# A nanobody at the helices and loops of a transcriptional regulator

A glutamate on a helix of the target, a transcriptional regulator, marked the binding site, pairing with arginines from CDR2 of the starting nanobody (VHH). Beside it, target loops met the rest of CDR2, the adjoining framework and CDR3. Every structure and binding outcome described here was computed, and none was measured.

Target sequence: MKTPRRQTLENRAARLGLRLSEAGLHVKMEAANNCEAMPRWELSDGKYQDSLCGYATLAEVSEALDHKEIMAEL

Starting nanobody: QVQLVESGGGLVQTGDSLRLSCAASGRTSSPPALGWFRQAPGKERELVAAIRSPSSRIYYADFAKGRFTISRDNAKNMLYLRMSSLKPEDTAVYYCAATTSYYWASYHANYDYWGQGTQVTVSS

In silico complex, binder last:
Amino acid sequence: MKTPRRQTLENRAARLGLRLSEAGLHVKMEAANNCEAMPRWELSDGKYQDSLCGYATLAEVSEALDHKEIMAEL
Amino acid sequence: QVQLVESGGGLVQTGDSLRLSCAASGRTSSPPALGWFRQAPGKERELVAAIRSPSSRIYYADFAKGRFTISRDNAKNMLYLRMSSLKPEDTAVYYCAATTSYYWASYHANYDYWGQGTQVTVSS
């Protein structure tokens, strides 16, 4: 069951051509070896070049989307 | 847009330490991710380490873990790479890079802004 906050962030991501999902095994395995914190979430554009180290919280996802929206306006 | 200028490279001996600096300037907003790449002769650029703002999440390539430390000073708009236990295979041009998007990865094609590079040469 998705929360309203998660649904809102999924919609924001989709408008930028991204998909918000729970972090997959590949992202978690890379994070265990190369990142300081384990992710729970990832943003993906469908290419194999996902966000490094993912996102631990929906708050981090929200901060990421805030920045991407600003950069898209430039 | 972001302008990046590296410094601190040079000729050192195996086992030495060296700190690279990258001064960032340009628009008032900080880039969401900054990283260090390196390129040895005849090889492609490869990610060394990256740091994401504002959450300060850090990534290190396998060869850098335990030897290199990335950090940033937001007050001074500086990015640093401290390299220790240097080896001849670390010889390369080191580049500071920034992305305009929060989509950051190990591939150099995902970074939009680059410095001129600073040479690091590690002798036997």
């Amino acid at each position: 069951m998705k929360t309203p906050r998660r649904q809102t962030l999924e919609n924001r991501a989709a408008r930028l051509g991204l998909r918000l999902s729970e972090a997959g095994l590949h992202v978690k395995m890379e994070a265990a070896n190369n990142c300081e914190a384990m992710p729970r979430w990832e943003l993906s554009d469908g290419k194999y070049q996902d966000s490094l180290c993912g996102y631990a919280t929906l708050a981090e996802v929200s901060e990421a989307l805030d920045h991407k929206e600003i950069m898209a306006e430039l | 847009q972001v302008q990046l200028v590296e410094s601190g490279g040079g000729l050192v001996q195996t086992g030495d330490s060296l700190r690279l600096s990258c001064a960032a300037s340009g628009r008032t907003s900080s880039p969401p991710a900054l990283g260090w790449f390196r390129q040895a002769p005849g090889k492609e650029r490869e990610l060394v380490a990256a740091i994401r703002s504002p959450s300060s999440r850090i990534y290190y390539a396998d060869f850098a873990k335990g030897r290199f430390t990335i950090s940033r000073d937001n007050a001074k708009n500086m990015l640093y790479l401290r390299m220790s236990s240097l080896k001849p295979e670390d010889t390369a041009v080191y580049y500071c890079a920034a992305t305009t998007s929060y989509y950051w990865a190990s591939y150099h094609a995902n970074y939009d802004y680059w410095g001129q590079g600073t040479q690091v040469t590690v002798s036997s």

Residues are numbered sequentially along each chain, not by an antibody scheme. All edits were made in the nanobody, and each mutant was compared with the best design at that point, called the template.

## The CDR loops across the site

The first mutant carried Y59H, replacing a CDR2 tyrosine that lay against target E30, N34, L52 and C53. The prediction marked it as probably a worse binder. The histidine could not be placed reliably, but its smaller, more polar ring may have covered this patch less well.

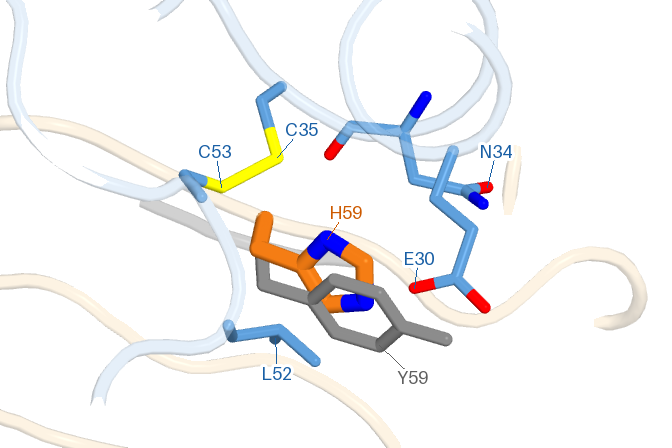
Y59H is shown with target E30, N34, C35, L52 and C53, with the old side chain in gray, the new one in orange and target residues in blue. Dashes in these pictures mark polar contacts in a single prediction; only those that persist from model to model count as bonds in the text.

S30H altered a CDR1 serine that only grazed target H67. With this edit, predicted binding held about steady, and the template was kept. No dependable pose emerged, though a position so peripheral probably had little to gain or lose.

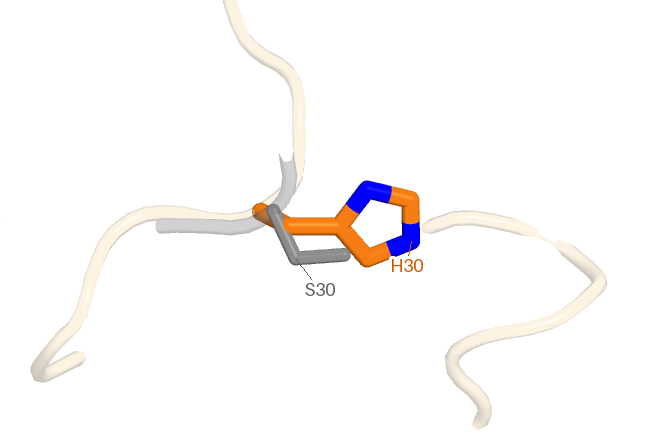
S30H is shown with no target residue near enough to draw.

In CDR3, Y102L replaced a tyrosine resting on target Y55 and K68. Of the template and this mutant, neither was predicted to bind clearly better, so the tyrosine stayed. The leucine was modelled against target L18 and D45 instead, suggesting that one set of contacts had been traded for another of similar worth.

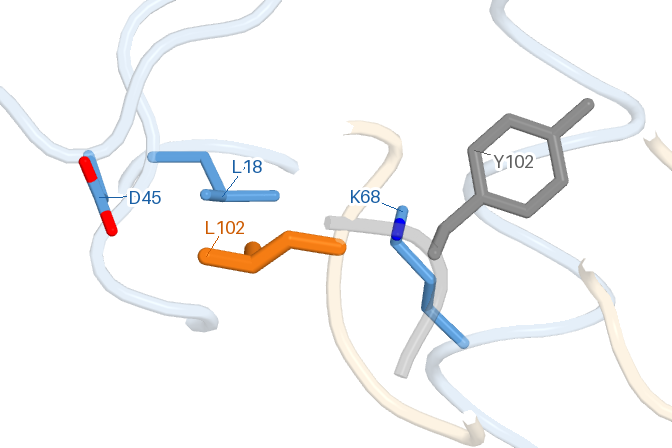
Y102L is shown with target L18, D45 and K68, with the old binder laid onto the new pose.

Y59K put a lysine in place of the tyrosine covering target E30, N34, L52 and C53. Under this edit, computed binding was worse, and the lysine's position was uncertain. Since histidine had also fared poorly, the patch seemed to prefer a broad aromatic face, even over a charge that might have complemented target E30.

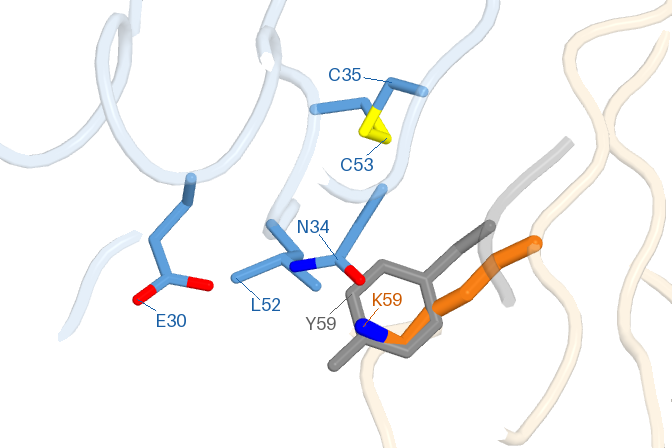
Y59K is shown among target E30, N34, C35, L52 and C53.

W104F reduced the CDR3 tryptophan that leaned on target L52. The mutant was predicted to be a better binder and became the template. The phenylalanine lay against target S51 and L52, while its backbone formed hydrogen bonds with the backbone of target D50 and L52. The smaller ring probably let the main chains approach closely enough to pair.

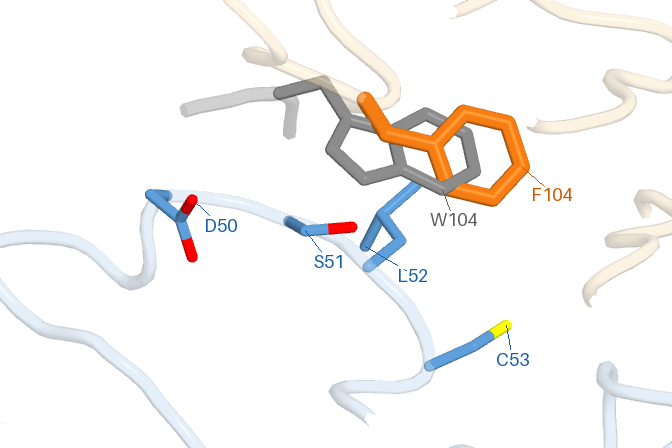
W104F is shown beside target D50, S51, L52 and C53.

## The rim and the CDR2 strand

P32A removed a CDR1 proline that sat against target H67. With alanine there, predicted binding weakened. The mutant had no trustworthy pose, but proline both offers a nonpolar ring and restricts the backbone, and either loss could have mattered.

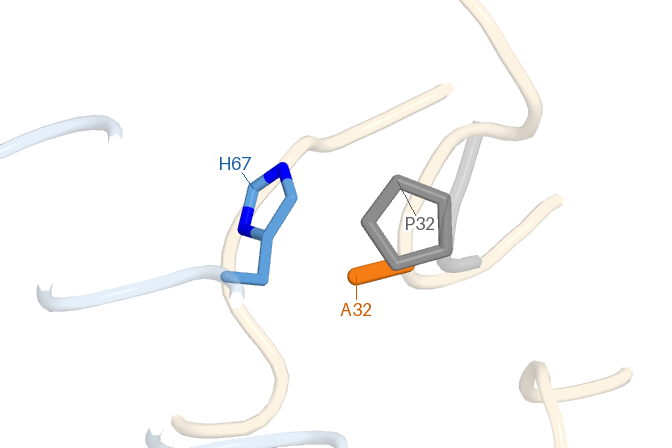
P32A is shown near target H67, with the mutant laid onto the template's pose.

I58A shortened the CDR2 isoleucine that rested on target E36. Of the two designs, the template was the better predicted binder. The alanine's contacts could not be established, although a methyl group would presumably cover less of the glutamate's aliphatic stem.

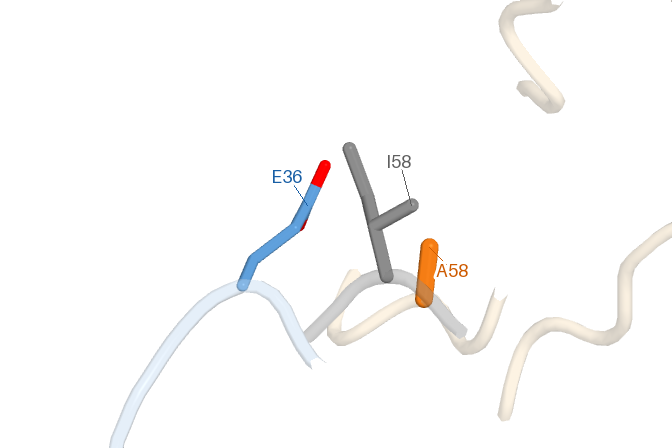
I58A is shown beside target E36.

N110D changed a CDR3 asparagine that had no consistent contact with the target. Under this edit, modelled binding was worse and the pose uncertain. The contacts did not explain the loss.

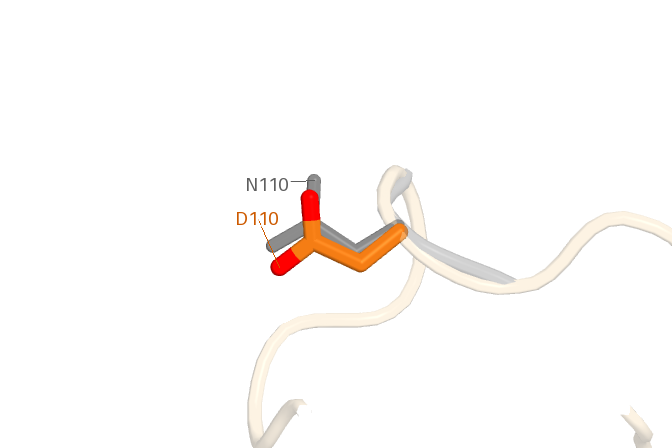
N110D is shown on the template's pose, with no target residue close enough to draw.

I58Y placed a large ring where isoleucine had met target E36. It was predicted to be a far worse binder, and no reliable arrangement was found. Together with the alanine result, this suggested a position sensitive to size and shape, where excess bulk cost more than a shortfall.

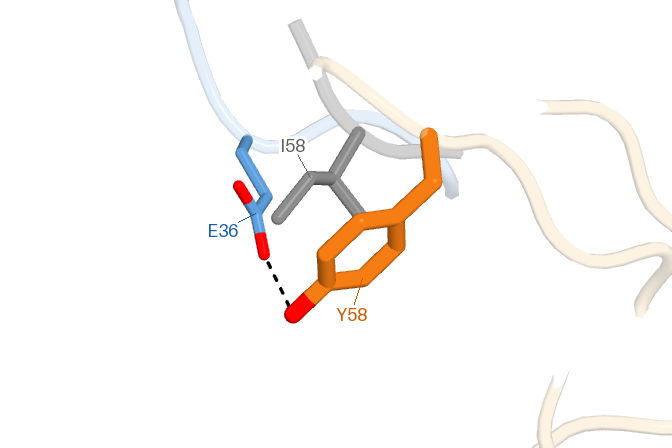
I58Y is shown next to target E36.

R57L replaced the CDR2 arginine that touched target A37 and C53 and formed a salt bridge with E60, the target's helical glutamate. With leucine, predicted binding weakened greatly. The new contacts remained unresolved, but a short, neutral side chain cannot make that salt bridge, which was the likeliest cause.

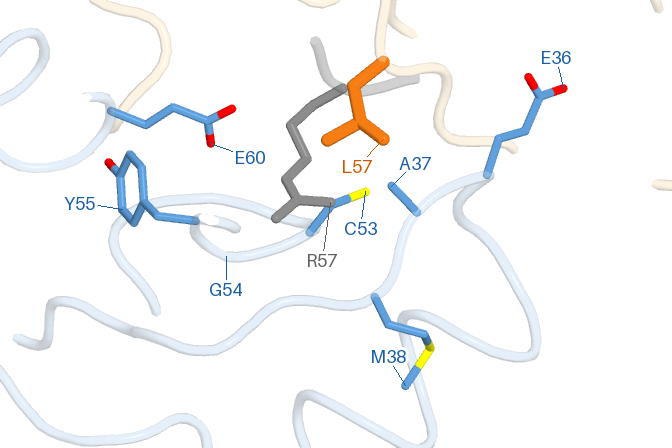
R57L is shown with target residues including A37, C53, G54 and E60.

## Along the target's loops and the end of its helix

The next mutant combined T100I, F104I and A105R in CDR3. In the template, binder T100 brushed target M71, binder F104 lay along target D50 to L52 with its backbone paired, and binder A105 just reached target L52. Of the two designs, the mutant was the better predicted binder, and all three edits were carried forward.

Binder I100 now rested on target M71 and made a hydrogen bond from its backbone to target H67. Binder I104 kept the side-chain contact and backbone pairing with target L52, and its backbone also bonded to target S51. Binder R105 reached the backbone of target Q49 and D50. Elsewhere, binder Y102 gained contact with target Y55, while binder R57 no longer lay against target C53. A nonpolar partner for the methionine and hydrogen-bond donors for the loop were both plausible benefits, but no single edit could be credited.

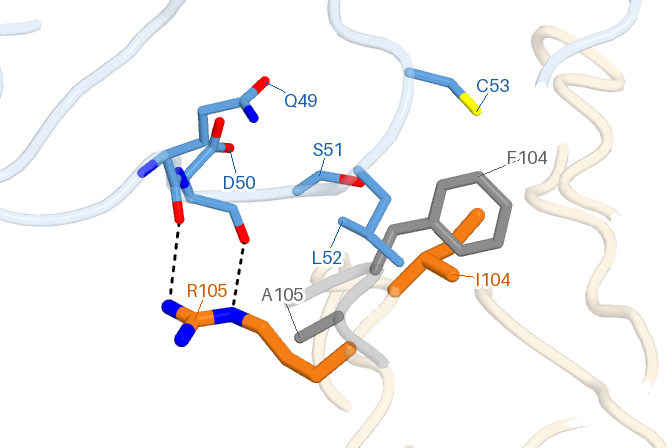
F104I and A105R are shown along target Q49, D50, S51, L52 and C53.

I58T changed the isoleucine that lay on target E36 and paired with it backbone to backbone. Under this edit, predicted binding was worse. The threonine formed a hydrogen bond to target E36, but the earlier packing and pairing disappeared. Binder R52 also lost its bond to target S51, binder R57 its bond to the backbone of target A37, and binder Y60 its contact with target E36. Like the alanine and tyrosine mutants, this suggested that a medium-sized hydrophobic side chain helped to seat the strand.

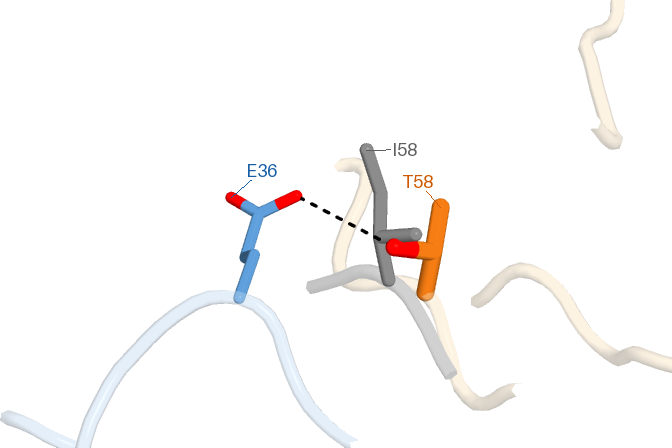
I58T is shown with target E36.

S101E introduced an acid at a CDR3 serine with no lasting target contact. The prediction marked it as a far better binder, and it became the template. The glutamate only skimmed target H67 and M71, while binder R57 gained packing against target E60. These modest changes did not account for so large a gain, although attraction to the basic target residues H67 and K68, or a shift in the shape of CDR3, may have contributed.

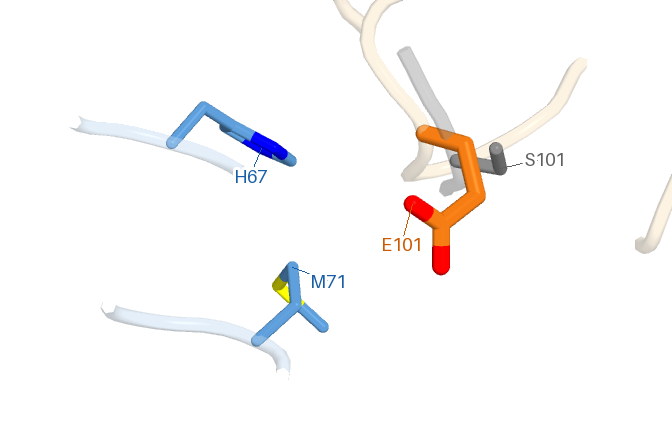
S101E is shown near target H67 and M71.

## The helix face and its flanking loops

R57Y, Y102W and Y103H were made together. Binder R57 had held target E60 through a salt bridge and bonded to the backbone of target C53. Binder Y102 had lain across target Y55, A64 and H67, and binder Y103 against target S51. With these edits, predicted binding weakened sharply, and the pose was unreliable. Loss of the salt bridge would agree with R57L, but the ring exchanges could have shared the blame.

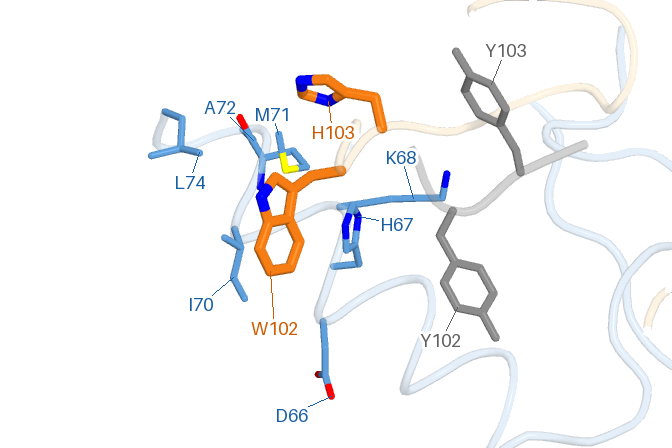
Y102W and Y103H are shown on the template's pose, with target residues including H67, K68 and M71.

Another mutant combined P54L, R57Y and R105V. Binder P54 had lightly touched target E63, while binder R57 and R105 had formed salt bridges with target E60 and D50, respectively. Of the two designs, the template was by far the better predicted binder. The new side chains could not be located with confidence. Removing the arginine partners of these acids was a likely cause, though it could not be separated from the loss of the proline.

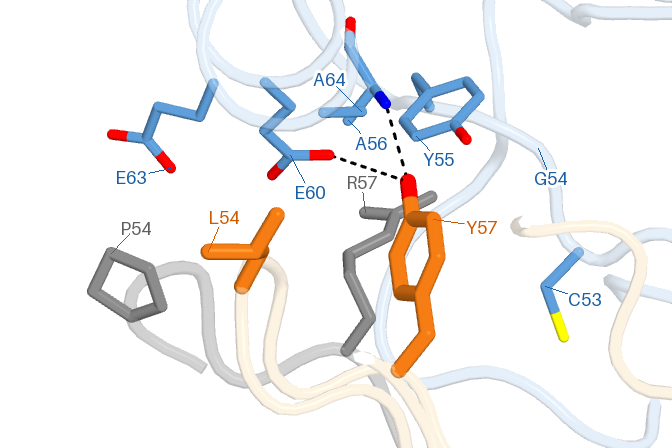
R57Y and P54L are shown with target residues including C53, Y55, E60 and E63.

Y102F, Y103K and R105I altered only CDR3, where the tyrosines had met target Y55, A64, H67 and S51, and the arginine had paired with target D50. Under these edits, computed binding was far worse, with no settled pose. Isoleucine could not retain the salt bridge, and a lysine two positions earlier apparently did not compensate. The share of each edit remained unknown.

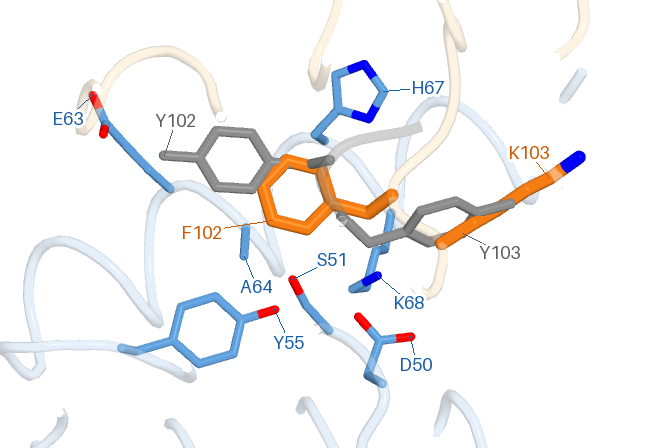
Y102F and Y103K are shown on the template's pose, with target residues including D50, S51, Y55 and H67.

P32D, P54V and Y59T replaced the prolines that grazed target H67 and E63, along with the tyrosine covering target N34, L52 and C53. This mutant was predicted to be a far worse binder, and its contacts could not be assigned. The result agreed with the earlier losses at binder positions 32 and 59, whereas position 54 was never changed alone.

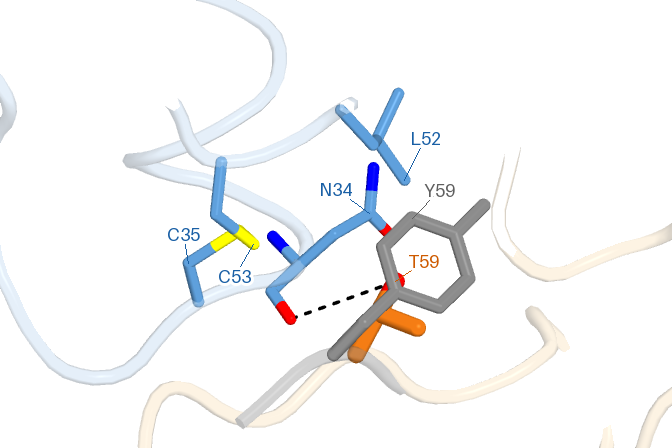
Y59T is shown with target N34, C35, L52 and C53.

## The interface as a whole

The best design was the template established by S101E, which was predicted to bind far better than the starting nanobody and had a confidently modelled interface. Its net edits all lay in CDR3: T100I, S101E, W104I (by way of phenylalanine) and A105R.

Final nanobody: QVQLVESGGGLVQTGDSLRLSCAASGRTSSPPALGWFRQAPGKERELVAAIRSPSSRIYYADFAKGRFTISRDNAKNMLYLRMSSLKPEDTAVYYCAATIEYYIRSYHANYDYWGQGTQVTVSS

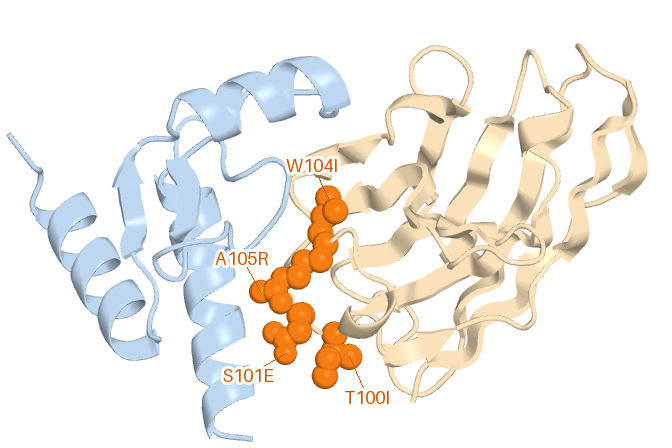
The final complex is shown with the target in pale blue, the binder in pale orange and the side chains that differ from the start as orange spheres.

The predictions favored keeping CDR2 as it began. Binder R52 and R57 supplied positive charge to target E60, a branched hydrophobic residue at binder position 58 lay on target E36, and a tyrosine at binder position 59 covered target N34, L52 and C53. Binder framework residues Y60, D62 and K65 added hydrogen bonds around target N33 and N34, although they, like binder R52, were never varied.

In CDR3, the predictions favored glutamate at position 101 and, at 104, a hydrophobic residue smaller than tryptophan, with its backbone paired to target L52. Isoleucine at binder position 100, facing target M71, and arginine at 105, facing target D50, were supported only as part of a combination. Binder Y102 and Y103 completed this surface, though leucine had been tolerated at 102 in the starting design.

The predictions argued against replacing binder R57, making position 58 small, polar or aromatic, and giving up the tyrosine at 59. They also disfavored the combinations that removed binder R105, as well as P32A and N110D, which showed that residues at the rim or outside the contact surface were not necessarily free to change.